Side-chain replacements in a minibinder against phosphoheptose isomerase

Target, phosphoheptose isomerase: MNGTRGFREILADRKGLLDEPRYEAQVHAIVAALVRCYRAGGKSLWFGNGGSAADAQHIAAEFTGRFLRERPALAAESLACNPSAVTAIGNDYGYERVFARQVEAFARPGDVVVGITTSGTSSNVVLALEAGKKAGAVTIAFTGNGGGKVAQIADHSLIGPDGYSAIIQEVHITMGHIICDLVEQELFLTP

Starting minibinder: GRRRIDAETKRLEDEDGNGYIVTIVYFYDEDEEEPYEIGIAVMFFSVKTGDGFKPKSFERIRR

Modelled complex:
């Protein structure tokens, strides 16, 4: 960013951020995929870089722990949370492989893999989504900036706005929480 | 009553190789066969510009 921006100018970057009409349909497609996965006894694997690694960990914890409803644990894990695996794979196979190799080890047919990349083009996310597809998992991308390569690969995408990573990540975590809420309701709301 | 939601995402290509991602959501009451609402989001990718997928439309159809 060039020059100084005040609080109000920075806040204005968020005006209308969550009002994008496509998110409703995109979020429900992702919810449906996760609900089918969990009803079949499957698991979800979440991954991304930097702030998107934090988002992956955060959202996975909402399923393994709970979000808003007391209910049984749901199988979710972030692939960014074992520094031994990340450093060993990065050292031995290259950083582009750090998530894909773990997807190869853990993903089974009917599982869900979720790649989070604000650019839509992060090499290690692309390779992991490709590995998920090869493993028979349903593939989901959280993206931005027109979706990038991952939107062309994944079975379902949440395509965030054009903009800088922080803005896109605010959409990702907000919609991630909405997804958690809707998945809990669908799986555990009584008739 | 309790609602039921189904969804699908389709990838379509026209004669010129332009791409579309279409996400369709169906909202049902309980065991009804007809949705009371459908949400459709269309993202468009032009092979000539290559600018990534941009929103083309979004519709909500009630009943």
């Amino acid at each position: 960013m060039n020059g100084t921006r005040g609080f109000r100018e920075i806040l204005a970057d968020r005006k209308g951020l969550l009002d994008e009409p496509r998110y409703e349909a995109q979020v429900h497609a992702i919810v449906a995929a996760l609900v089918r996965c969990y009803r079949a006894g499957g698991k979800s694997l979440w991954f991304g870089n930097g702030g998107s690694a934090a988002d992956a960990q955060h959202i996975a914890a909402e399923f393994t722990g709970r979000f808003l409803r007391e209910r049984p644990a749901l199988a979710a894990e972030s692939l960014a949370c074992n520094p031994s695996a990340v450093t060993a794979i990065g050292n031995d196979y290259g950083y582009e492989r750090v998530f894909a190799r773990q997807v190869e080890a853990f993903a089974r047919p009917g599982d869900v893999v979720v790649g989070i990349t604000t650019s839509g083009t992060s090499s290690n996310v692309v390779l992991a989504l490709e590995a998920g597809k090869k493993a028979g998992a349903v593939t989901i991308a959280f993206t931005g900036n027109g979706g990038g390569k991952v939107a062309q690969i994944a079975d379902h995408s949440l395509i965030g706005p054009d903009g800088y990573s922080a803005i896109i990540q605010e959409v990702h975590i907000t919609m991630g929480h909405i997804i958690c809420d809707l998945v809990e309701q669908e799986l555990f709301l009584t008739p | 009553g309790r609602r039921r939601i189904d969804a699908e995402t389709k990838r379509l290509e026209d004669e010129d190789g332009n791409g579309y991602i279409v996400t369709i959501v169906y909202f049902y009451d309980e065991d009804e066969e007809e949705p009371y609402e459908i949400g459709i989001a269309v993202m468009f990718f032009s092979v000539k510009t290559g600018d990534g997928f941009k929103p083309k439309s979004f519709e909500r159809i009630r009943r």

All structures and outcomes described here were computed predictions, and none was measured in a laboratory.

Design 1. Predicted engagement of the target by the F45N variant intensified relative to the starting binder. Position 45 lay on the binder's third strand, where neither phenylalanine nor the smaller, polar asparagine made a lasting contact with the target. The contacts therefore did not explain the gain. The replacement was kept, and this design became the current lead.

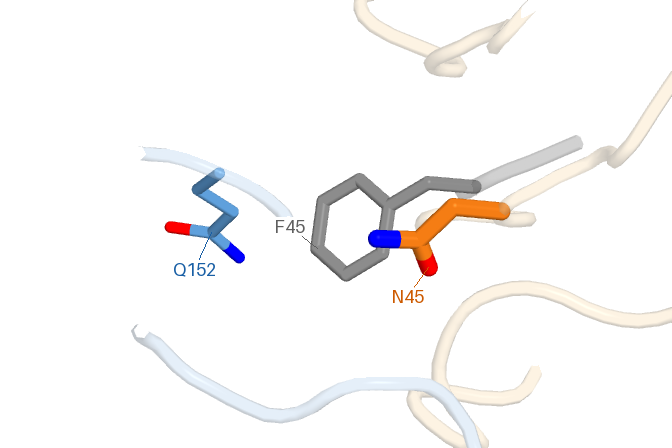
The F45N replacement near target Q152, with the old side chain in gray, the new one in orange and the target in blue. In every panel, a dashed line is a polar contact in that particular model; the description keeps to bonds found in a majority of the models.

Design 2. F53V was predicted to leave the binder holding the target far less tightly than the current lead did. F53 sat in a binder loop whose backbone formed a hydrogen bond with the backbone of target G146, also in a loop. With valine, the binder could not be placed reliably on the target. Since valine offers the same backbone groups, the large aromatic ring may have served to position the loop. F53 was retained.

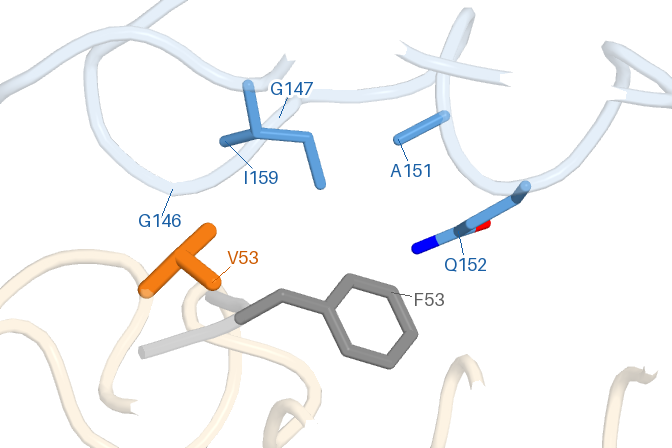
F53V overlaid on the earlier pose, with target G146, G147, A151, Q152 and I159.

Design 3. Swapping in F58N made for a much weaker binder in the prediction. On the binder's fourth strand, F58 had rested against P21 in a target helix, and the asparagine variant found no dependable binding position. Aromatic rings pair well with the ring of proline, and a short polar amide was probably a poor substitute. The replacement was dropped.

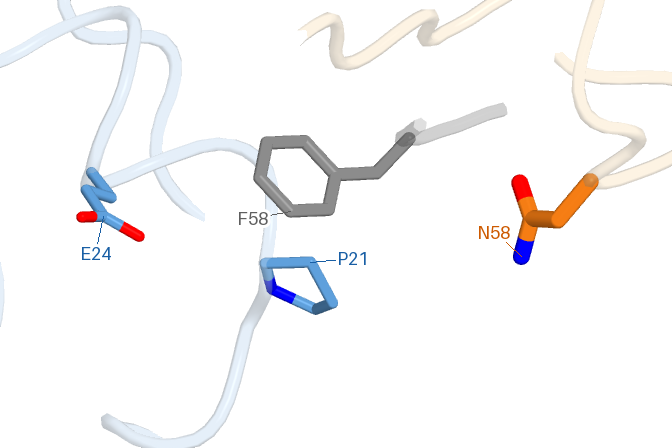
F58N overlaid on the earlier pose, with target P21 and E24.

Design 4. Benchmarked against the current lead, the I5K variant ranked far lower for predicted binding. I5, on the binder's first strand, had only grazed target H28 and E186, yet with lysine the arrangement of the whole complex became uncertain. Such light contacts hardly accounted for the loss. Isoleucine, which branches close to the backbone and favors strands, may have helped maintain the binder's local shape, and it stayed.

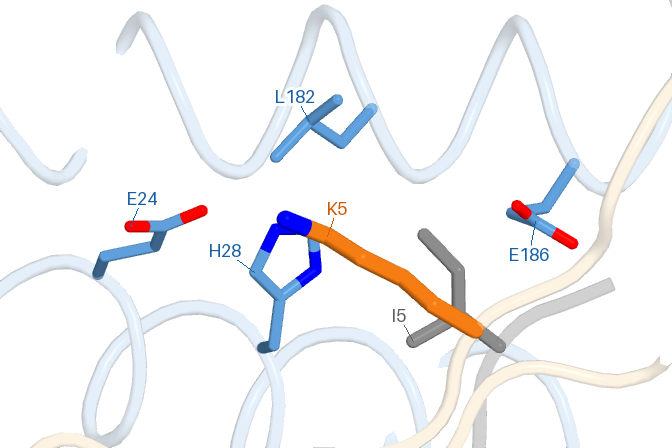
I5K overlaid on the earlier pose, with target E24, H28, L182 and E186.

Design 5. For the R3A variant, predicted affinity fell sharply relative to the current lead. R3, also on the binder's first strand, had made marginal contact with target E186, and no trustworthy complex emerged with alanine. A long, positively charged side chain can attract a glutamate even without close packing, so the lost charge was a plausible cause. The lead kept R3.

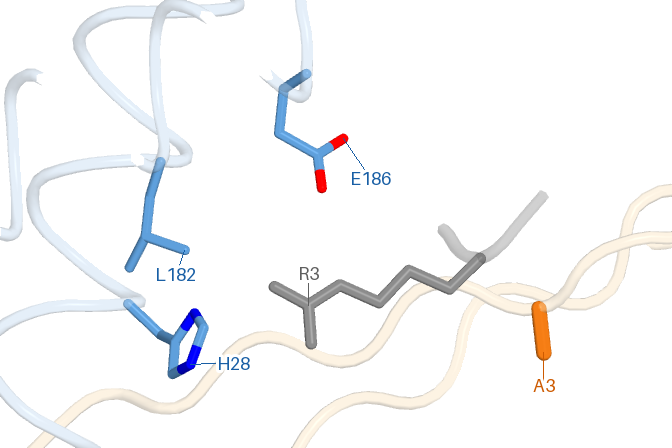
R3A overlaid on the earlier pose, with target H28, L182 and E186.

Design 6. Modelled engagement of the target by the R60N variant waned greatly. R60, on the binder's fourth strand, had formed a salt bridge with E24 in a target helix, whereas the variant had no well-defined placement. Asparagine is neutral and much shorter, and presumably lacked both the charge and the reach for this pairing. The replacement was not carried forward.

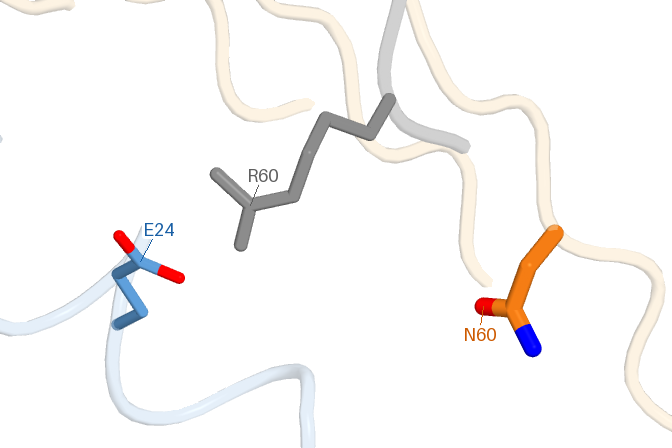
R60N overlaid on the earlier pose, with target E24.

Design 7. With F53T, the binder was expected to hold the target far less tightly than the current lead did. As with valine, no reliable complex remained in which to assess the backbone hydrogen bond to target G146. Threonine resembles valine in shape but carries a hydroxyl, which suggested that a small branched residue, polar or not, could not stand in for the ring. The lead was unchanged.

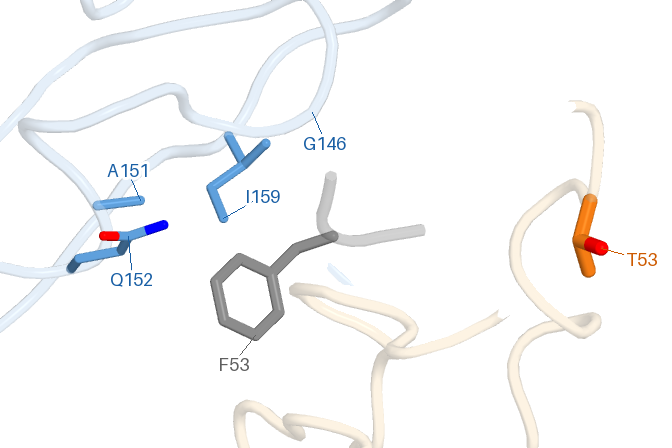
F53T overlaid on the earlier pose, with target G146, A151, Q152 and I159.

Design 8. Swapping in G19K produced a stronger predicted binder. G19, on the binder's second strand, had made no persistent contact with the target. Lysine reached just far enough to brush target Q152, and binder F53 gained packing against the adjacent target A151. These additions may have helped, as may the removal of a flexible glycine from a strand. This design, carrying F45N+G19K, became the current lead.

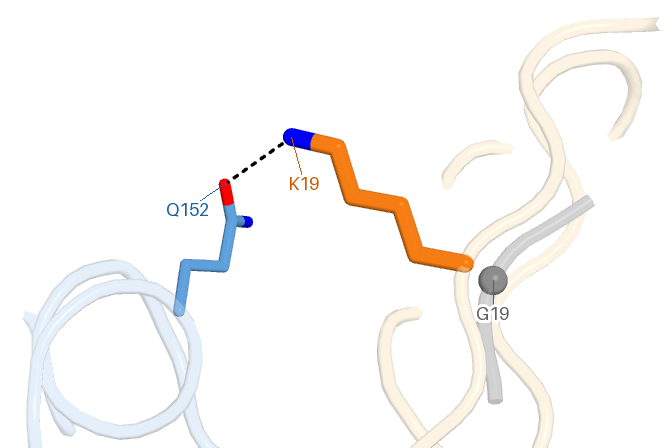
The G19K replacement, with target Q152.

Design 9. Set against the current lead, the I5L variant ranked lower for computed binding. In that lead, binder I5 lay against target H28. Leucine kept this contact and added target V31 and A32, but binder F53 lost its packing on target A151. Wider local contact thus brought no overall benefit. The loss was milder than with lysine, consistent with a preference for a hydrophobic residue of isoleucine's shape. I5 was retained.

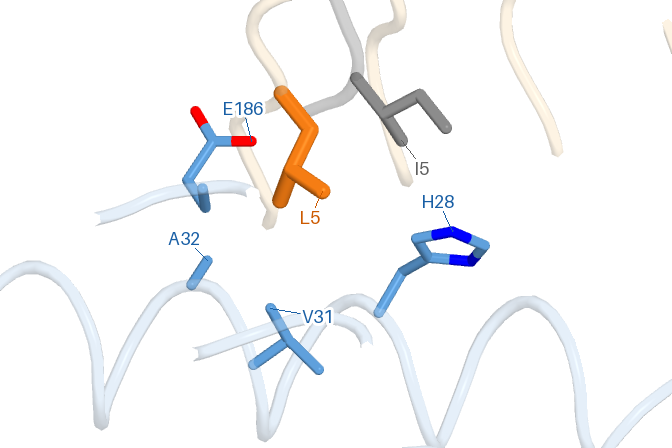
The I5L replacement, with target H28, V31, A32 and E186.

Design 10. For F58N, now made in the lead containing K19, predicted affinity again fell steeply. This time the complex could be interpreted: binder N58 made no stable contact where phenylalanine had covered target P21. Binder R11 gained packing against target Q152, which evidently did not compensate. The result strengthened the inference that the ring's contact with proline mattered, and F58 stayed.

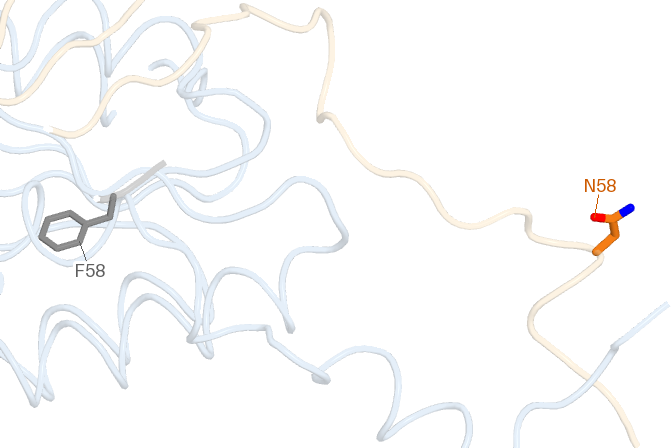
The F58N replacement, with the earlier binder overlaid on the new pose and no target residue near enough to draw.

Design 11. Computed engagement of the target by the T9H variant weakened markedly. T9, on the binder's first strand, had made a hydrogen bond to H156 on a target strand. With histidine, the binder's position on the target was no longer well determined. Histidine can also form hydrogen bonds, but its bulkier ring probably could not reproduce the geometry of threonine's short hydroxyl side chain. The replacement was set aside.

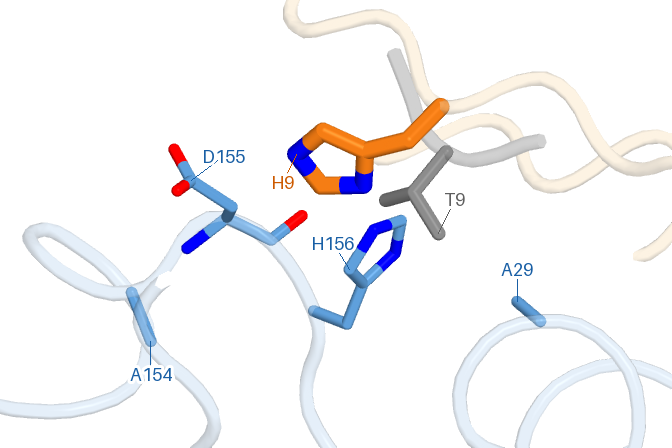
The T9H replacement, with target A29, A154, D155 and H156.

Design 12. G39L was predicted to leave the binder gripping the target more tightly. G39, on the binder's third strand, had offered no sustained contact, whereas leucine packed against E24 and A25 in a target helix. It probably filled vacant space beside the alanine methyl and the hydrocarbon part of the glutamate. Binder R11 also gained packing on target Q152. The improvement came even though binder E37 approached the like-charged target E24, and binder I5 and F53 lost their packing on target H28 and A151, respectively. This design became the current lead.

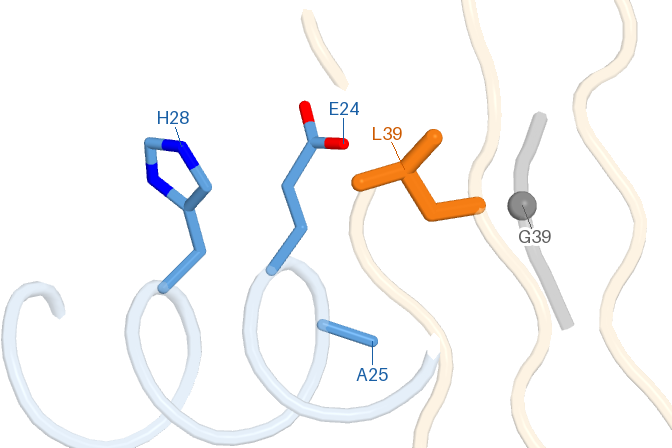
The G39L replacement, with target E24, A25 and H28.

Design 13. Swapping in F53E gave a far weaker binder in the model. The loop's backbone hydrogen bond to target G146 disappeared, and glutamate found no lasting partner. The neighboring binder K54 also lost its salt bridge to target D162. New contacts arose along the binder's first strand: I5 packed against target A32, D6 formed a salt bridge with target R36, and T9 hydrogen-bonded to the backbone of target D155. They apparently could not offset the losses around the loop, and the replacement was rejected.

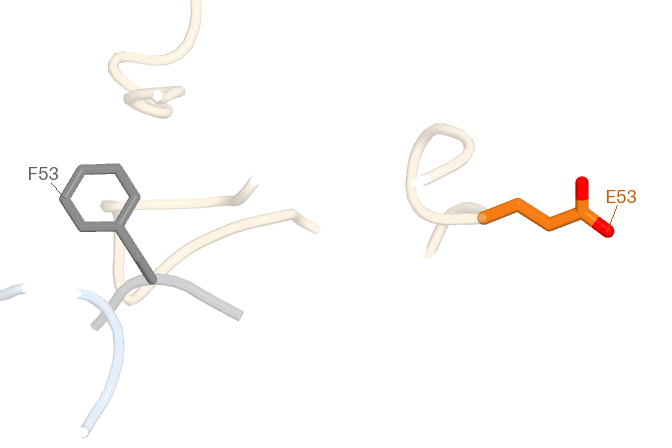
The F53E replacement, with the earlier binder overlaid on the new pose and no target residue near enough to draw.

Design 14. Compared with the current lead, the F53K variant ranked far lower for predicted binding. Lysine kept neither the backbone bond to target G146 nor any other consistent contact, and the binder shifted on the target. Both charges had now fared poorly here, as had two small neutral residues, which pointed to loss of the phenyl ring as the common cause. F53 remained.

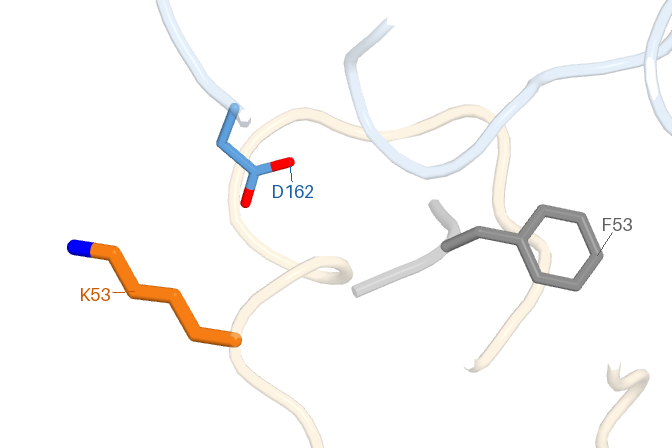
The F53K replacement, with the earlier binder overlaid on the new pose and target D162 drawn.

Design 15. For the R60H variant, expected affinity fell relative to the current lead. The salt bridge to target E24 was lost, and histidine made no regular contact, although binder D6 gained a salt bridge with target R36. Histidine is shorter than arginine and mostly uncharged at neutral pH, so it probably shared asparagine's shortcomings, though the penalty was smaller. R60 was retained.

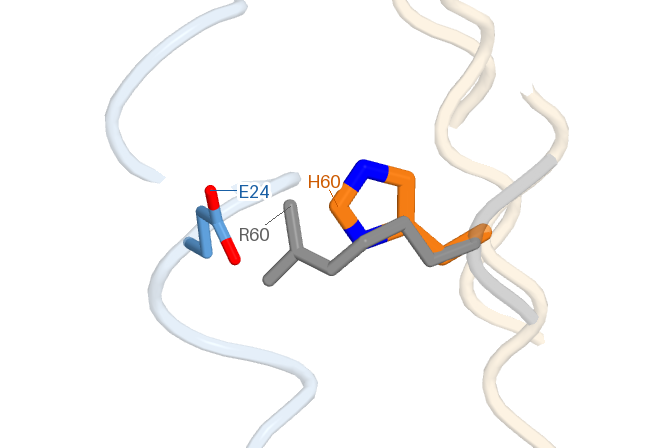
The R60H replacement, with target E24.

The best design overall was design 12, carrying F45N+G19K+G39L. It ranked far above the starting binder for predicted binding, and its interface was modelled with confidence.

Final sequence: GRRRIDAETKRLEDEDGNKYIVTIVYFYDEDEEEPYEILIAVMFNSVKTGDGFKPKSFERIRR

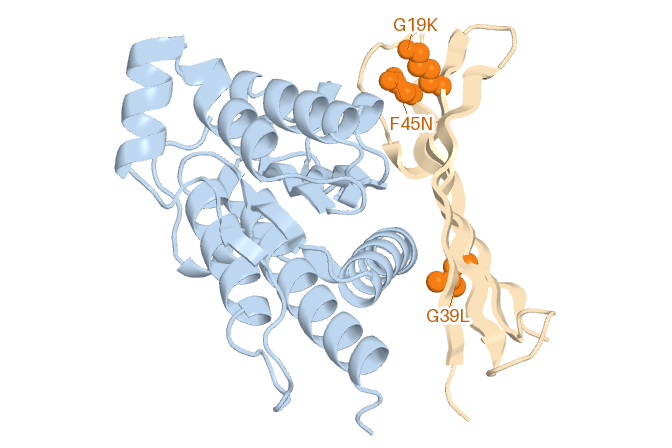
The whole final complex, with the target in pale blue, the binder in pale orange and the side chains that differ from the start as orange spheres.

Against this target, the predictions favored a sheet that presented nonpolar side chains to the helical surface. Binder F58 covered target P21, and binder L39 met target E24 and A25. Binder A7, I21, V25, F27, A41 and M43 supplied further packing but were not varied. Around this surface, the preferred binder residues were phenylalanine at 53, where the backbone bonded to target G146, a compact threonine at 9 facing target H156, and arginines at 3 and 60 opposite target E186 and E24. Isoleucine at 5, lysine at 19 and asparagine at 45 were also favored in the binder despite little direct contact.

The predictions disfavored trading the binder's rings at 53 and 58 for small or polar residues, removing the positive charges at 3 and 60, placing histidine at 9, and putting lysine or leucine at 5. The replacements they favored all fell at positions that had previously lacked a stable contact with the target.